Reshaping a nanobody against a Bacillus ParB/Sulfiredoxin domain protein

The target was a ParB/Sulfiredoxin domain-containing protein from Bacillus, and the sequence used may be one domain of it. The site comprised helices near the N terminus, together with a loop and a helix from the middle of the chain.

Target sequence: MELEEKLEIIGLTPEEATGAAALDFLCYKEELSPRYLGAELINLEQLIGTYRSNECNSSTTWISYLEQARKGLFFNTYKNNKSDFARFLSNPTQEEADQHGLPEVVKTEDGYLIYGGGKHRLTTGKILGLQHAYVNVYE

Starting nanobody: QVQLQESGGGLVQAGGSLRLSCKASGITFSDYMMTWYRQAPGKERELVALIINADSSSTVDSVKGRFTISRDNVQNTVYLEMNNLKPEDTAVYYCNALDLFRGVQYWGQGTQVTVSS

This is the structural model for those sequences.
Amino acid sequence: MELEEKLEIIGLTPEEATGAAALDFLCYKEELSPRYLGAELINLEQLIGTYRSNECNSSTTWISYLEQARKGLFFNTYKNNKSDFARFLSNPTQEEADQHGLPEVVKTEDGYLIYGGGKHRLTTGKILGLQHAYVNVYE
Amino acid sequence: QVQLQESGGGLVQAGGSLRLSCKASGITFSDYMMTWYRQAPGKERELVALIINADSSSTVDSVKGRFTISRDNVQNTVYLEMNNLKPEDTAVYYCNALDLFRGVQYWGQGTQVTVSS
Repeated sequence: MELEEKLEIIGLTPEEATGAAALDFLCYKEELSPRYLGAELINLEQLIGTYRSNECNSSTTWISYLEQARKGLFFNTYKNNKSDFARFLSNPTQEEADQHGLPEVVKTEDGYLIYGGGKHRLTTGKILGLQHAYVNVYE
Repeated sequence: QVQLQESGGGLVQAGGSLRLSCKASGITFSDYMMTWYRQAPGKERELVALIINADSSSTVDSVKGRFTISRDNVQNTVYLEMNNLKPEDTAVYYCNALDLFRGVQYWGQGTQVTVSS
């Protein structure tokens, strides 16, 4: 199956695919013992990869990282509701936050890394070019 | 087993043109996004252009309008057409093949481009 056909199956437009393919992805290899700092609204331009080093390597992309989750763009849930997903990610209701938990990131000197929960939400937001996410931050 | 072989580099005067080629073997070429990177002395390797297919490609702002990426899936070759070259384009240019879905990539050995003023 050609690359173009695979992108169509997961629902990415050509613009989304080229944008996502151009993004750097850092597979962080050092072990940390980060502590909780609090909830923050972060800029997804500063989300640079993942702390979950056992799920990635030097060739991992944002798209390949999302593929591991299997439920991302495949189900069209937020393709048809991108603005509501953007709201959900950046400004969840209290009920939504209680039900799903906030995504978790670790802050480093170079940016944020996916740390714990919320891999699918954060990776999808990054691929779609969304600007912000409301997250629990560790450091 | 897998090889990416760049060619077409060399010495050129500012304002001149070069066409880089990268021939791939040992992969199913159409499964891969092809990318050109460059690395100038003392600097980090940087993305220059990438291509999924004829309708899905991108170049960085610093070379936009001057560089064009293309690919030929029959010849398993990606090209970088470089026009109006400037001294700051001097670098080793690397071909990269990346399977976006499997997270597997390969690098070429690089080809030197030197632009004199």

All structures and outcomes were computed: a model's rating of the predicted interface, rather than an experiment, settled each comparison. Residues are numbered sequentially along each chain, not by an antibody scheme.

At the start, the nanobody's CDR1 lay against target E2, L3 and A21. From CDR2, L50 and I52 covered a largely nonpolar surface formed by target L3, L7, A17, T18, A21 and A22. CDR3 placed L100 against target A21 and F101 among target L3, K6, L7, I10, I63 and E67. Each mutant was made from, and compared with, the best design so far, called the reference, and only a predicted gain replaced it.

The mutant I52->L/V104->N was a poorer predicted binder than the starting design. In the reference, I52 of CDR2 rested on target L3, L7, A17 and T18, whereas V104 of CDR3 only grazed target S59. The mutant could not be placed reliably, so its contacts were unknown. Leucine is as nonpolar as isoleucine but branches differently, so shape may have mattered, although the effect of N104 could not be separated.

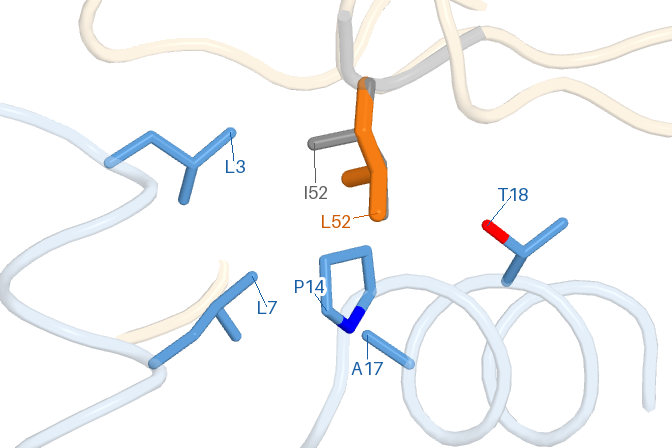
Binder mutation I52->L, with the old side chain in gray, the new one in orange, and target L3, L7, P14, A17 and T18 in blue. Here and below, any dashes link polar atoms that lie close in one sampled model; the text counts only contacts that most of the models share.

S30->W, in CDR1, left computed binding about the same. The serine had touched target E2 and formed a hydrogen bond between its backbone and that of target L3. Tryptophan kept the first contact but not the bond, and its much larger surface brought no net benefit.

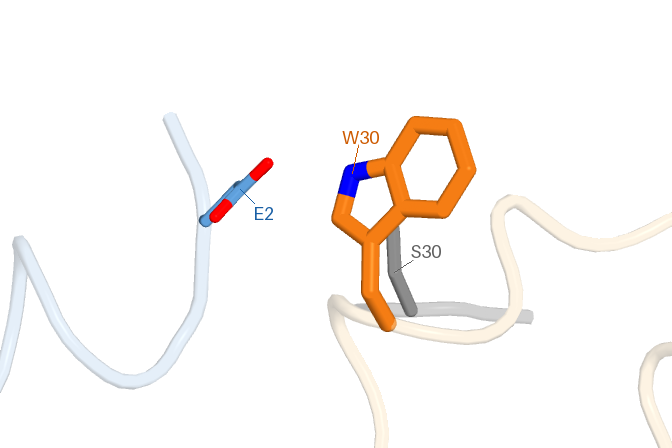
Binder mutation S30->W beside target E2.

With D31->L/S56->H, predicted binding was essentially unchanged. In CDR1, leucine turned a glancing approach to the target's N terminus into packing against target M1 and E2. In CDR2, histidine kept the serine's contact with target P14 and added packing and a hydrogen bond to target E15. Extra contacts evidently did not ensure a gain, and neither mutation was kept.

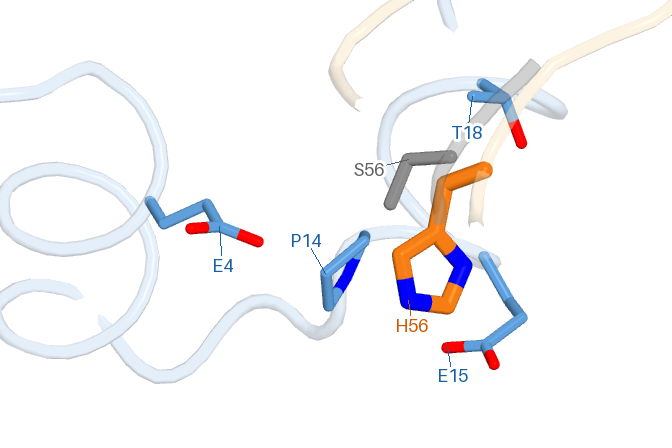
Binder mutation S56->H with target E4, P14, E15 and T18.

The CDR3 pair L100->Q/G103->N was predicted to weaken binding. Binder L100 had lain against target A21 while its backbone hydrogen-bonded to target T61 and S64. Binder G103 had only skimmed target N57, S59, T60 and S64. No dependable arrangement emerged for the mutant. A polar amide may have been a poor partner for the alanine's methyl group, but the new asparagine could also have contributed.

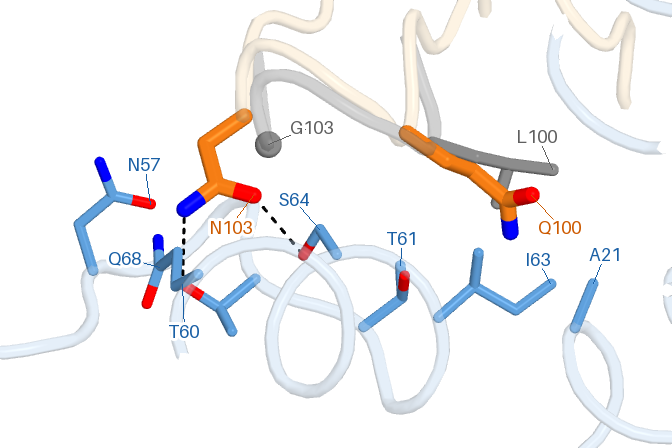
Binder mutations L100->Q/G103->N among target residues including A21, N57, T61 and S64.

L50->K, in CDR2, made no appreciable difference to computed binding. Leucine had covered target T18, A21 and A22, and of these lysine retained only T18. The leucine's contacts with the alanines thus seemed dispensable, perhaps because the lysine's hydrocarbon stem supplied enough packing. The reference kept L50.

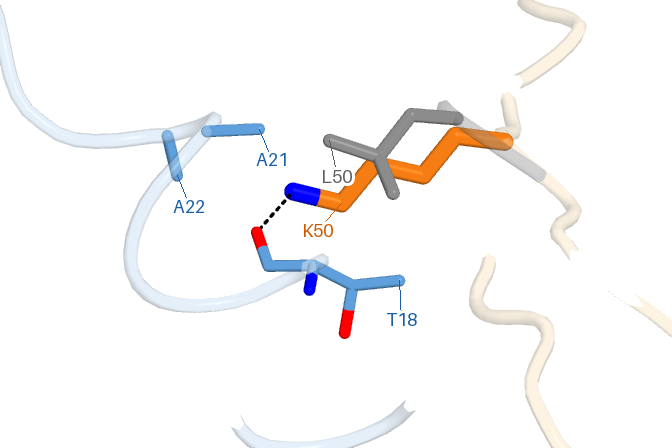
Binder mutation L50->K beside target T18, A21 and A22.

For S56->N/F101->Y, computed binding went down. Binder S56 had touched target P14, while F101 had occupied a pocket lined by target L3, L7, I10 and I63 and flanked by K6 and E67. The mutant's position was too uncertain to interpret. Tyrosine adds a hydroxyl, which is costly to bury among nonpolar side chains, and this was a plausible cause, though it was not tested alone.

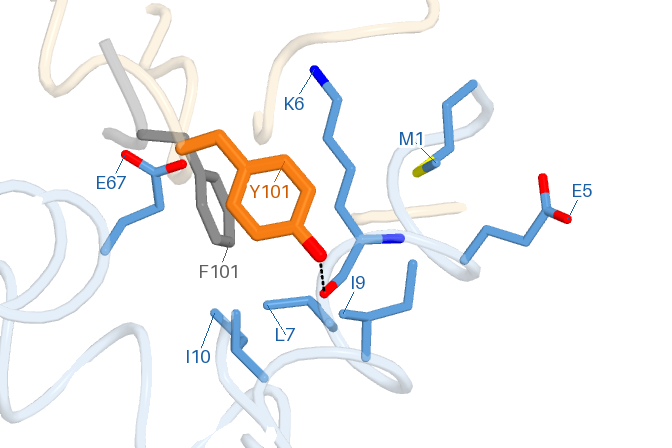
Binder mutation F101->Y among target residues including K6, L7, I10 and E67.

The single CDR3 mutation L98->K gave a predicted gain. Both leucine and lysine lay against target T61, so the contacts did not explain it. A positive charge might have suited this generally acidic target, but no salt bridge was seen. The mutant became the reference, and K98 was carried forward.

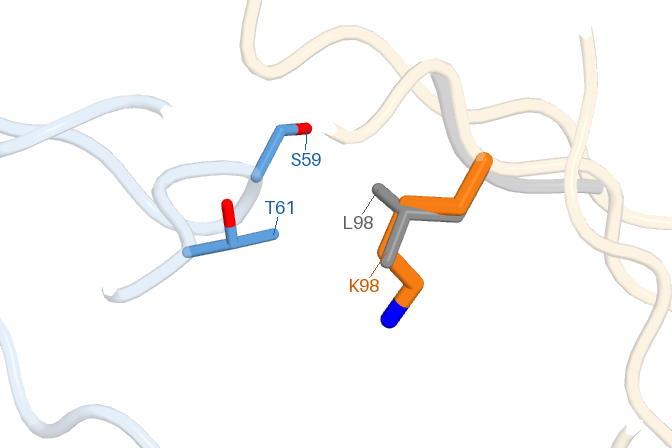
Binder mutation L98->K near target S59 and T61.

M33->A/N53->T produced a better predicted binder. In CDR1, shortening methionine to alanine gave up packing on target A21 and left only a faint contact with target L3. In CDR2, the asparagine's hydrogen bond to target E4 gave way to packing by threonine on the same residue. Smaller side chains may have let the loops settle more comfortably, but neither mutation could be credited alone. Both joined K98 in the reference.

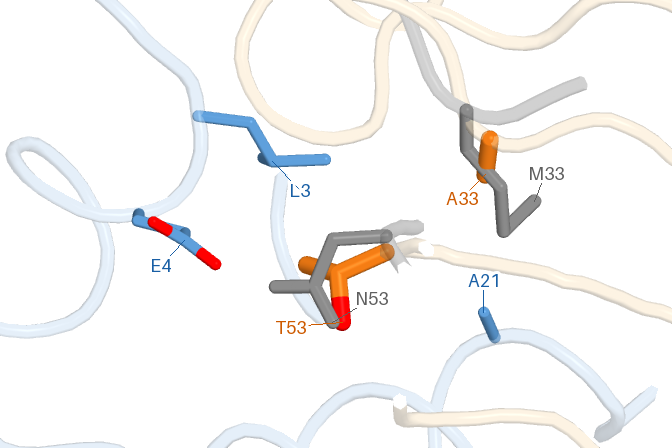
Binder mutations M33->A/N53->T with target L3, E4 and A21.

I52->N/R102->G brought a large predicted loss. In the updated reference, I52 sat on target L3, A17 and T18, while R102 of CDR3 scarcely reached target S64. The mutant had no trustworthy placement. An amide probably suited the nonpolar patch poorly, although glycine also removed a charge and could have loosened CDR3.

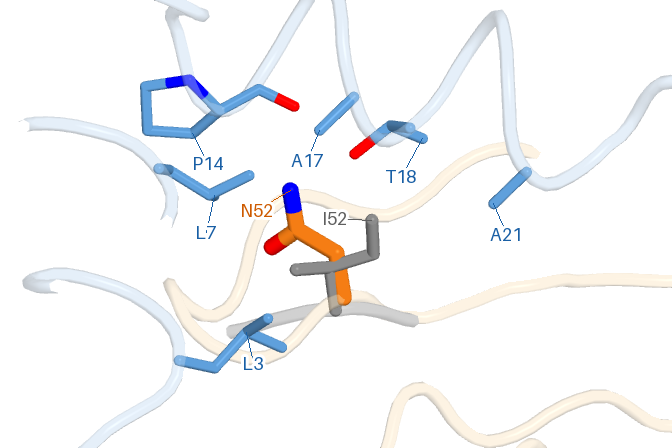
Binder mutation I52->N, laid onto the reference's pose, with target L3, L7, P14, A17, T18 and A21.

With L50->R/I52->M, both in CDR2, computed binding fell sharply. The original pair had together covered target L3, A17, T18 and A21, and where their replacements lay could not be established. Since lysine had been tolerated at binder position 50, suspicion fell on the exchange of compact isoleucine for flexible methionine. Arginine is bulkier than lysine, however, and the reference had since changed.

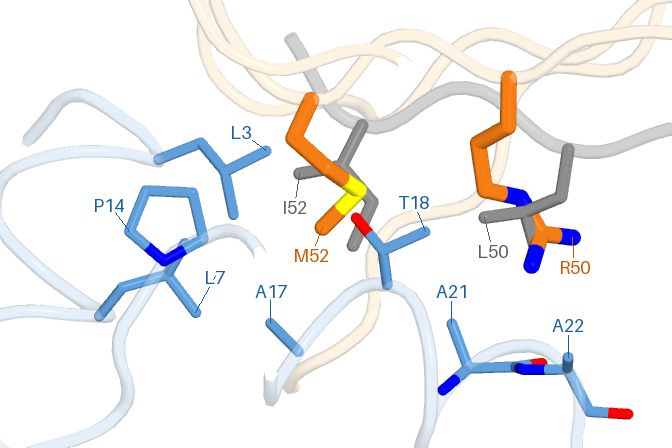
Binder mutations L50->R/I52->M among target residues including L3, A17, T18 and A21.

S56->L/F101->R made a far poorer predicted binder. In this reference, S56 touched target P14 and hydrogen-bonded to its backbone and to target T18, while F101 filled its pocket. The mutant complex was too uncertain to yield contacts. Leucine lacks the serine's hydroxyl, and arginine puts a charge where an aromatic ring had met hydrocarbon, so either could have done harm.

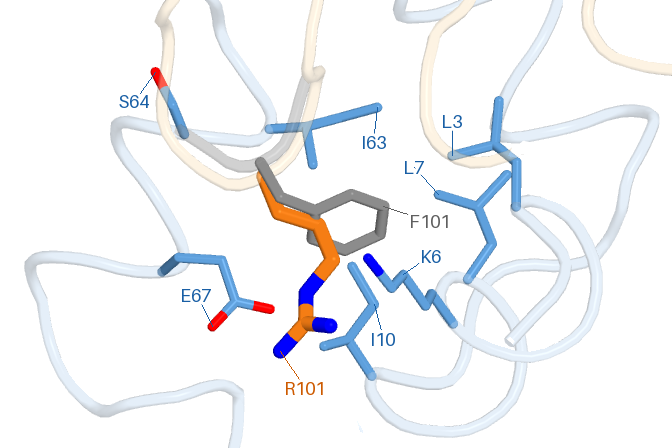
Binder mutation F101->R among target residues including L3, K6, L7, I10, I63 and E67.

The CDR2 mutant I52->T/T53->K was predicted to weaken binding greatly. Binder I52 had rested on target L3, A17 and T18, and T53 on target E4. Lysine might in principle pair with that glutamate, but no reliable structure supported this. Threonine branches like isoleucine yet is smaller and more polar, so it may have covered the patch inadequately, with the lysine's share of the loss unresolved.

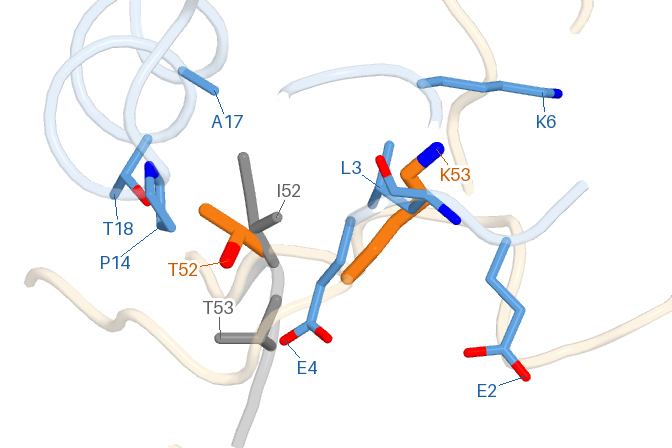
Binder mutations I52->T/T53->K, superimposed on the reference's pose, with target residues including L3, E4, A17 and T18.

In CDR3, K98->R/F101->Y resulted in a predicted loss. Arginine lay against target T61, which the lysine by then only brushed. Tyrosine kept the phenylalanine's packing partners and added hydrogen bonds to the backbone of target K6 and L7. The contacts alone therefore did not account for the loss. Because backbone groups in a helix usually have partners already, the new bonds may not have repaid the cost of burying a hydroxyl, though arginine could also have been responsible.

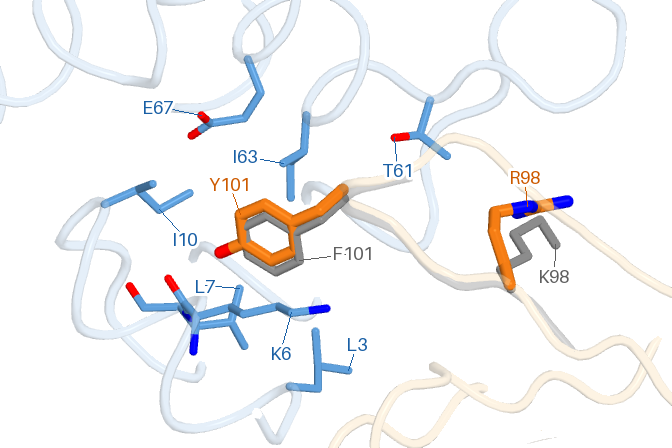
Binder mutations K98->R/F101->Y with target residues including K6, L7, I10 and T61.

For I52->M/L100->T, computed binding went down steeply. Binder I52 had covered target L3, A17 and T18, while L100 had met target A21 and I63 and shared a backbone hydrogen bond with target S64. The mutant could not be positioned with confidence. Altering nonpolar contacts in CDR2 and CDR3 together may have disrupted their joint fit against the helices.

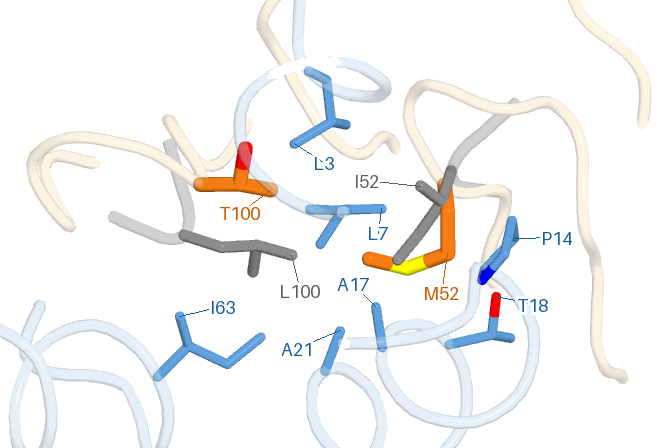
Binder mutations I52->M/L100->T, laid onto the reference's pose, with target residues including L3, A17, T18, A21 and I63.

D99->Y, in CDR3, was neutral for predicted binding. Aspartate and tyrosine each made only marginal contact with target K6, which probably explained why so large a chemical change mattered so little. A hydrogen bond appeared between binder Q105 and target S59, but the mutation was not retained.

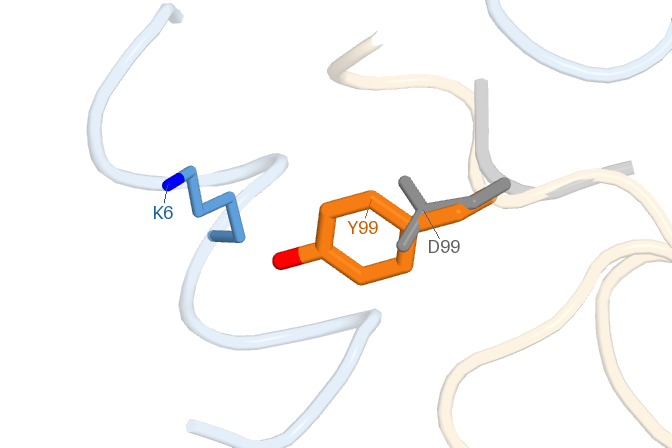
Binder mutation D99->Y near target K6.

S57->F/G103->H was predicted to strengthen binding. In CDR2, phenylalanine only grazed target T18, as serine had. In CDR3, where glycine had hardly engaged the target, histidine packed against target T60 and S64 and hydrogen-bonded to both, as well as to target Q68 and the backbone of target E55. Its own backbone bonded to target N57.

Nearby, binder Q105 gained backbone-mediated hydrogen bonds with target S59 and lost one to the backbone of target S58, while binder L100 lost its bond to target T61. Histidine's ring can both donate and accept hydrogen bonds, which suited this polar region and made it the likelier source of the gain, although it was not isolated. Both mutations entered the reference.

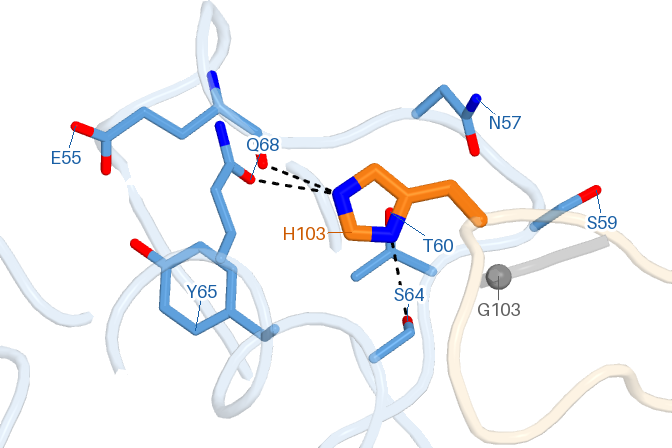
Binder mutation G103->H among target residues including E55, N57, T60, S64 and Q68.

The CDR3 mutant L100->F/F101->Y was a much poorer predicted binder. Binder F100 kept target I63 and reached target L3 and L7, but lost the contact with target A21 and the backbone bond to target S64. Binder Y101 retained target K6, I10 and E67 and bonded to the K6 backbone, while giving up target L3, L7 and I63. The ring at position 100 appeared to have taken over part of its neighbor's pocket, and closer contact between binder K98 and target T61 did not compensate.

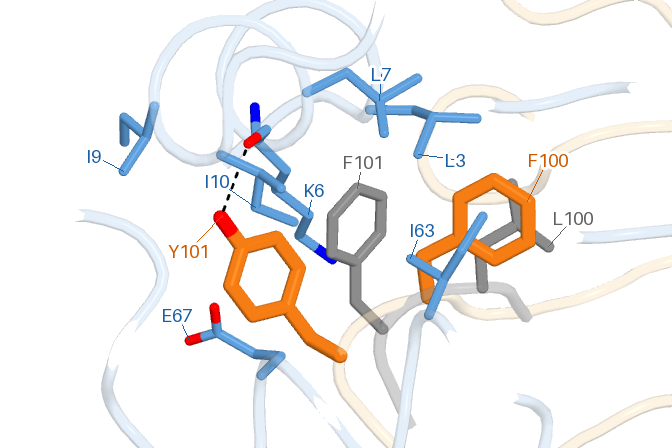
Binder mutations L100->F/F101->Y with target residues including L3, K6, L7, I10, I63 and E67.

The best design overall carried M33->A/N53->T/S57->F/L98->K/G103->H. It was a far better predicted binder than the starting nanobody, and its interface was modelled with confidence.

Final nanobody: QVQLQESGGGLVQAGGSLRLSCKASGITFSDYAMTWYRQAPGKERELVALIITADSFSTVDSVKGRFTISRDNVQNTVYLEMNNLKPEDTAVYYCNAKDLFRHVQYWGQGTQVTVSS

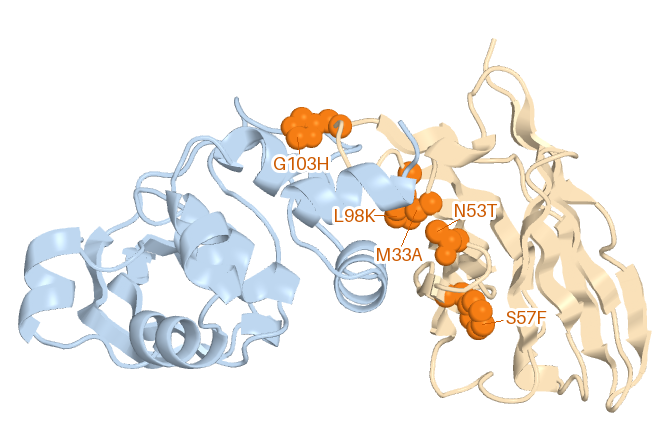
The whole final complex, with the target in pale blue, the binder in pale orange, and side chains that differ from the start as orange spheres.

The predictions favored a closely fitted nonpolar core with a polar region beside it. The core used isoleucine at binder position 52 against target L3, A17 and T18, leucine at 100 against target A21 and I63, and phenylalanine at 101 in the pocket around target L7 and I10. Binder L47 of the framework, L50 and S56 extended the contact along the helices. In the polar region, binder H103 and Q105 supplied hydrogen bonds to the target loop from E55 to T60, with H103 also reaching the adjoining helix. Lysine was preferred to leucine at binder position 98, and the small residues A33 and T53 were favored as a pair.

The predictions gave no reward for added aromatic bulk at binder positions 30 and 99. They argued most consistently against polar or differently shaped side chains at 52 and 100, and against a hydroxyl or charge at 101. Every mutant that altered one of these three positions lost computed binding, although each carried two mutations, so the case for preserving them rested on the repeated pattern.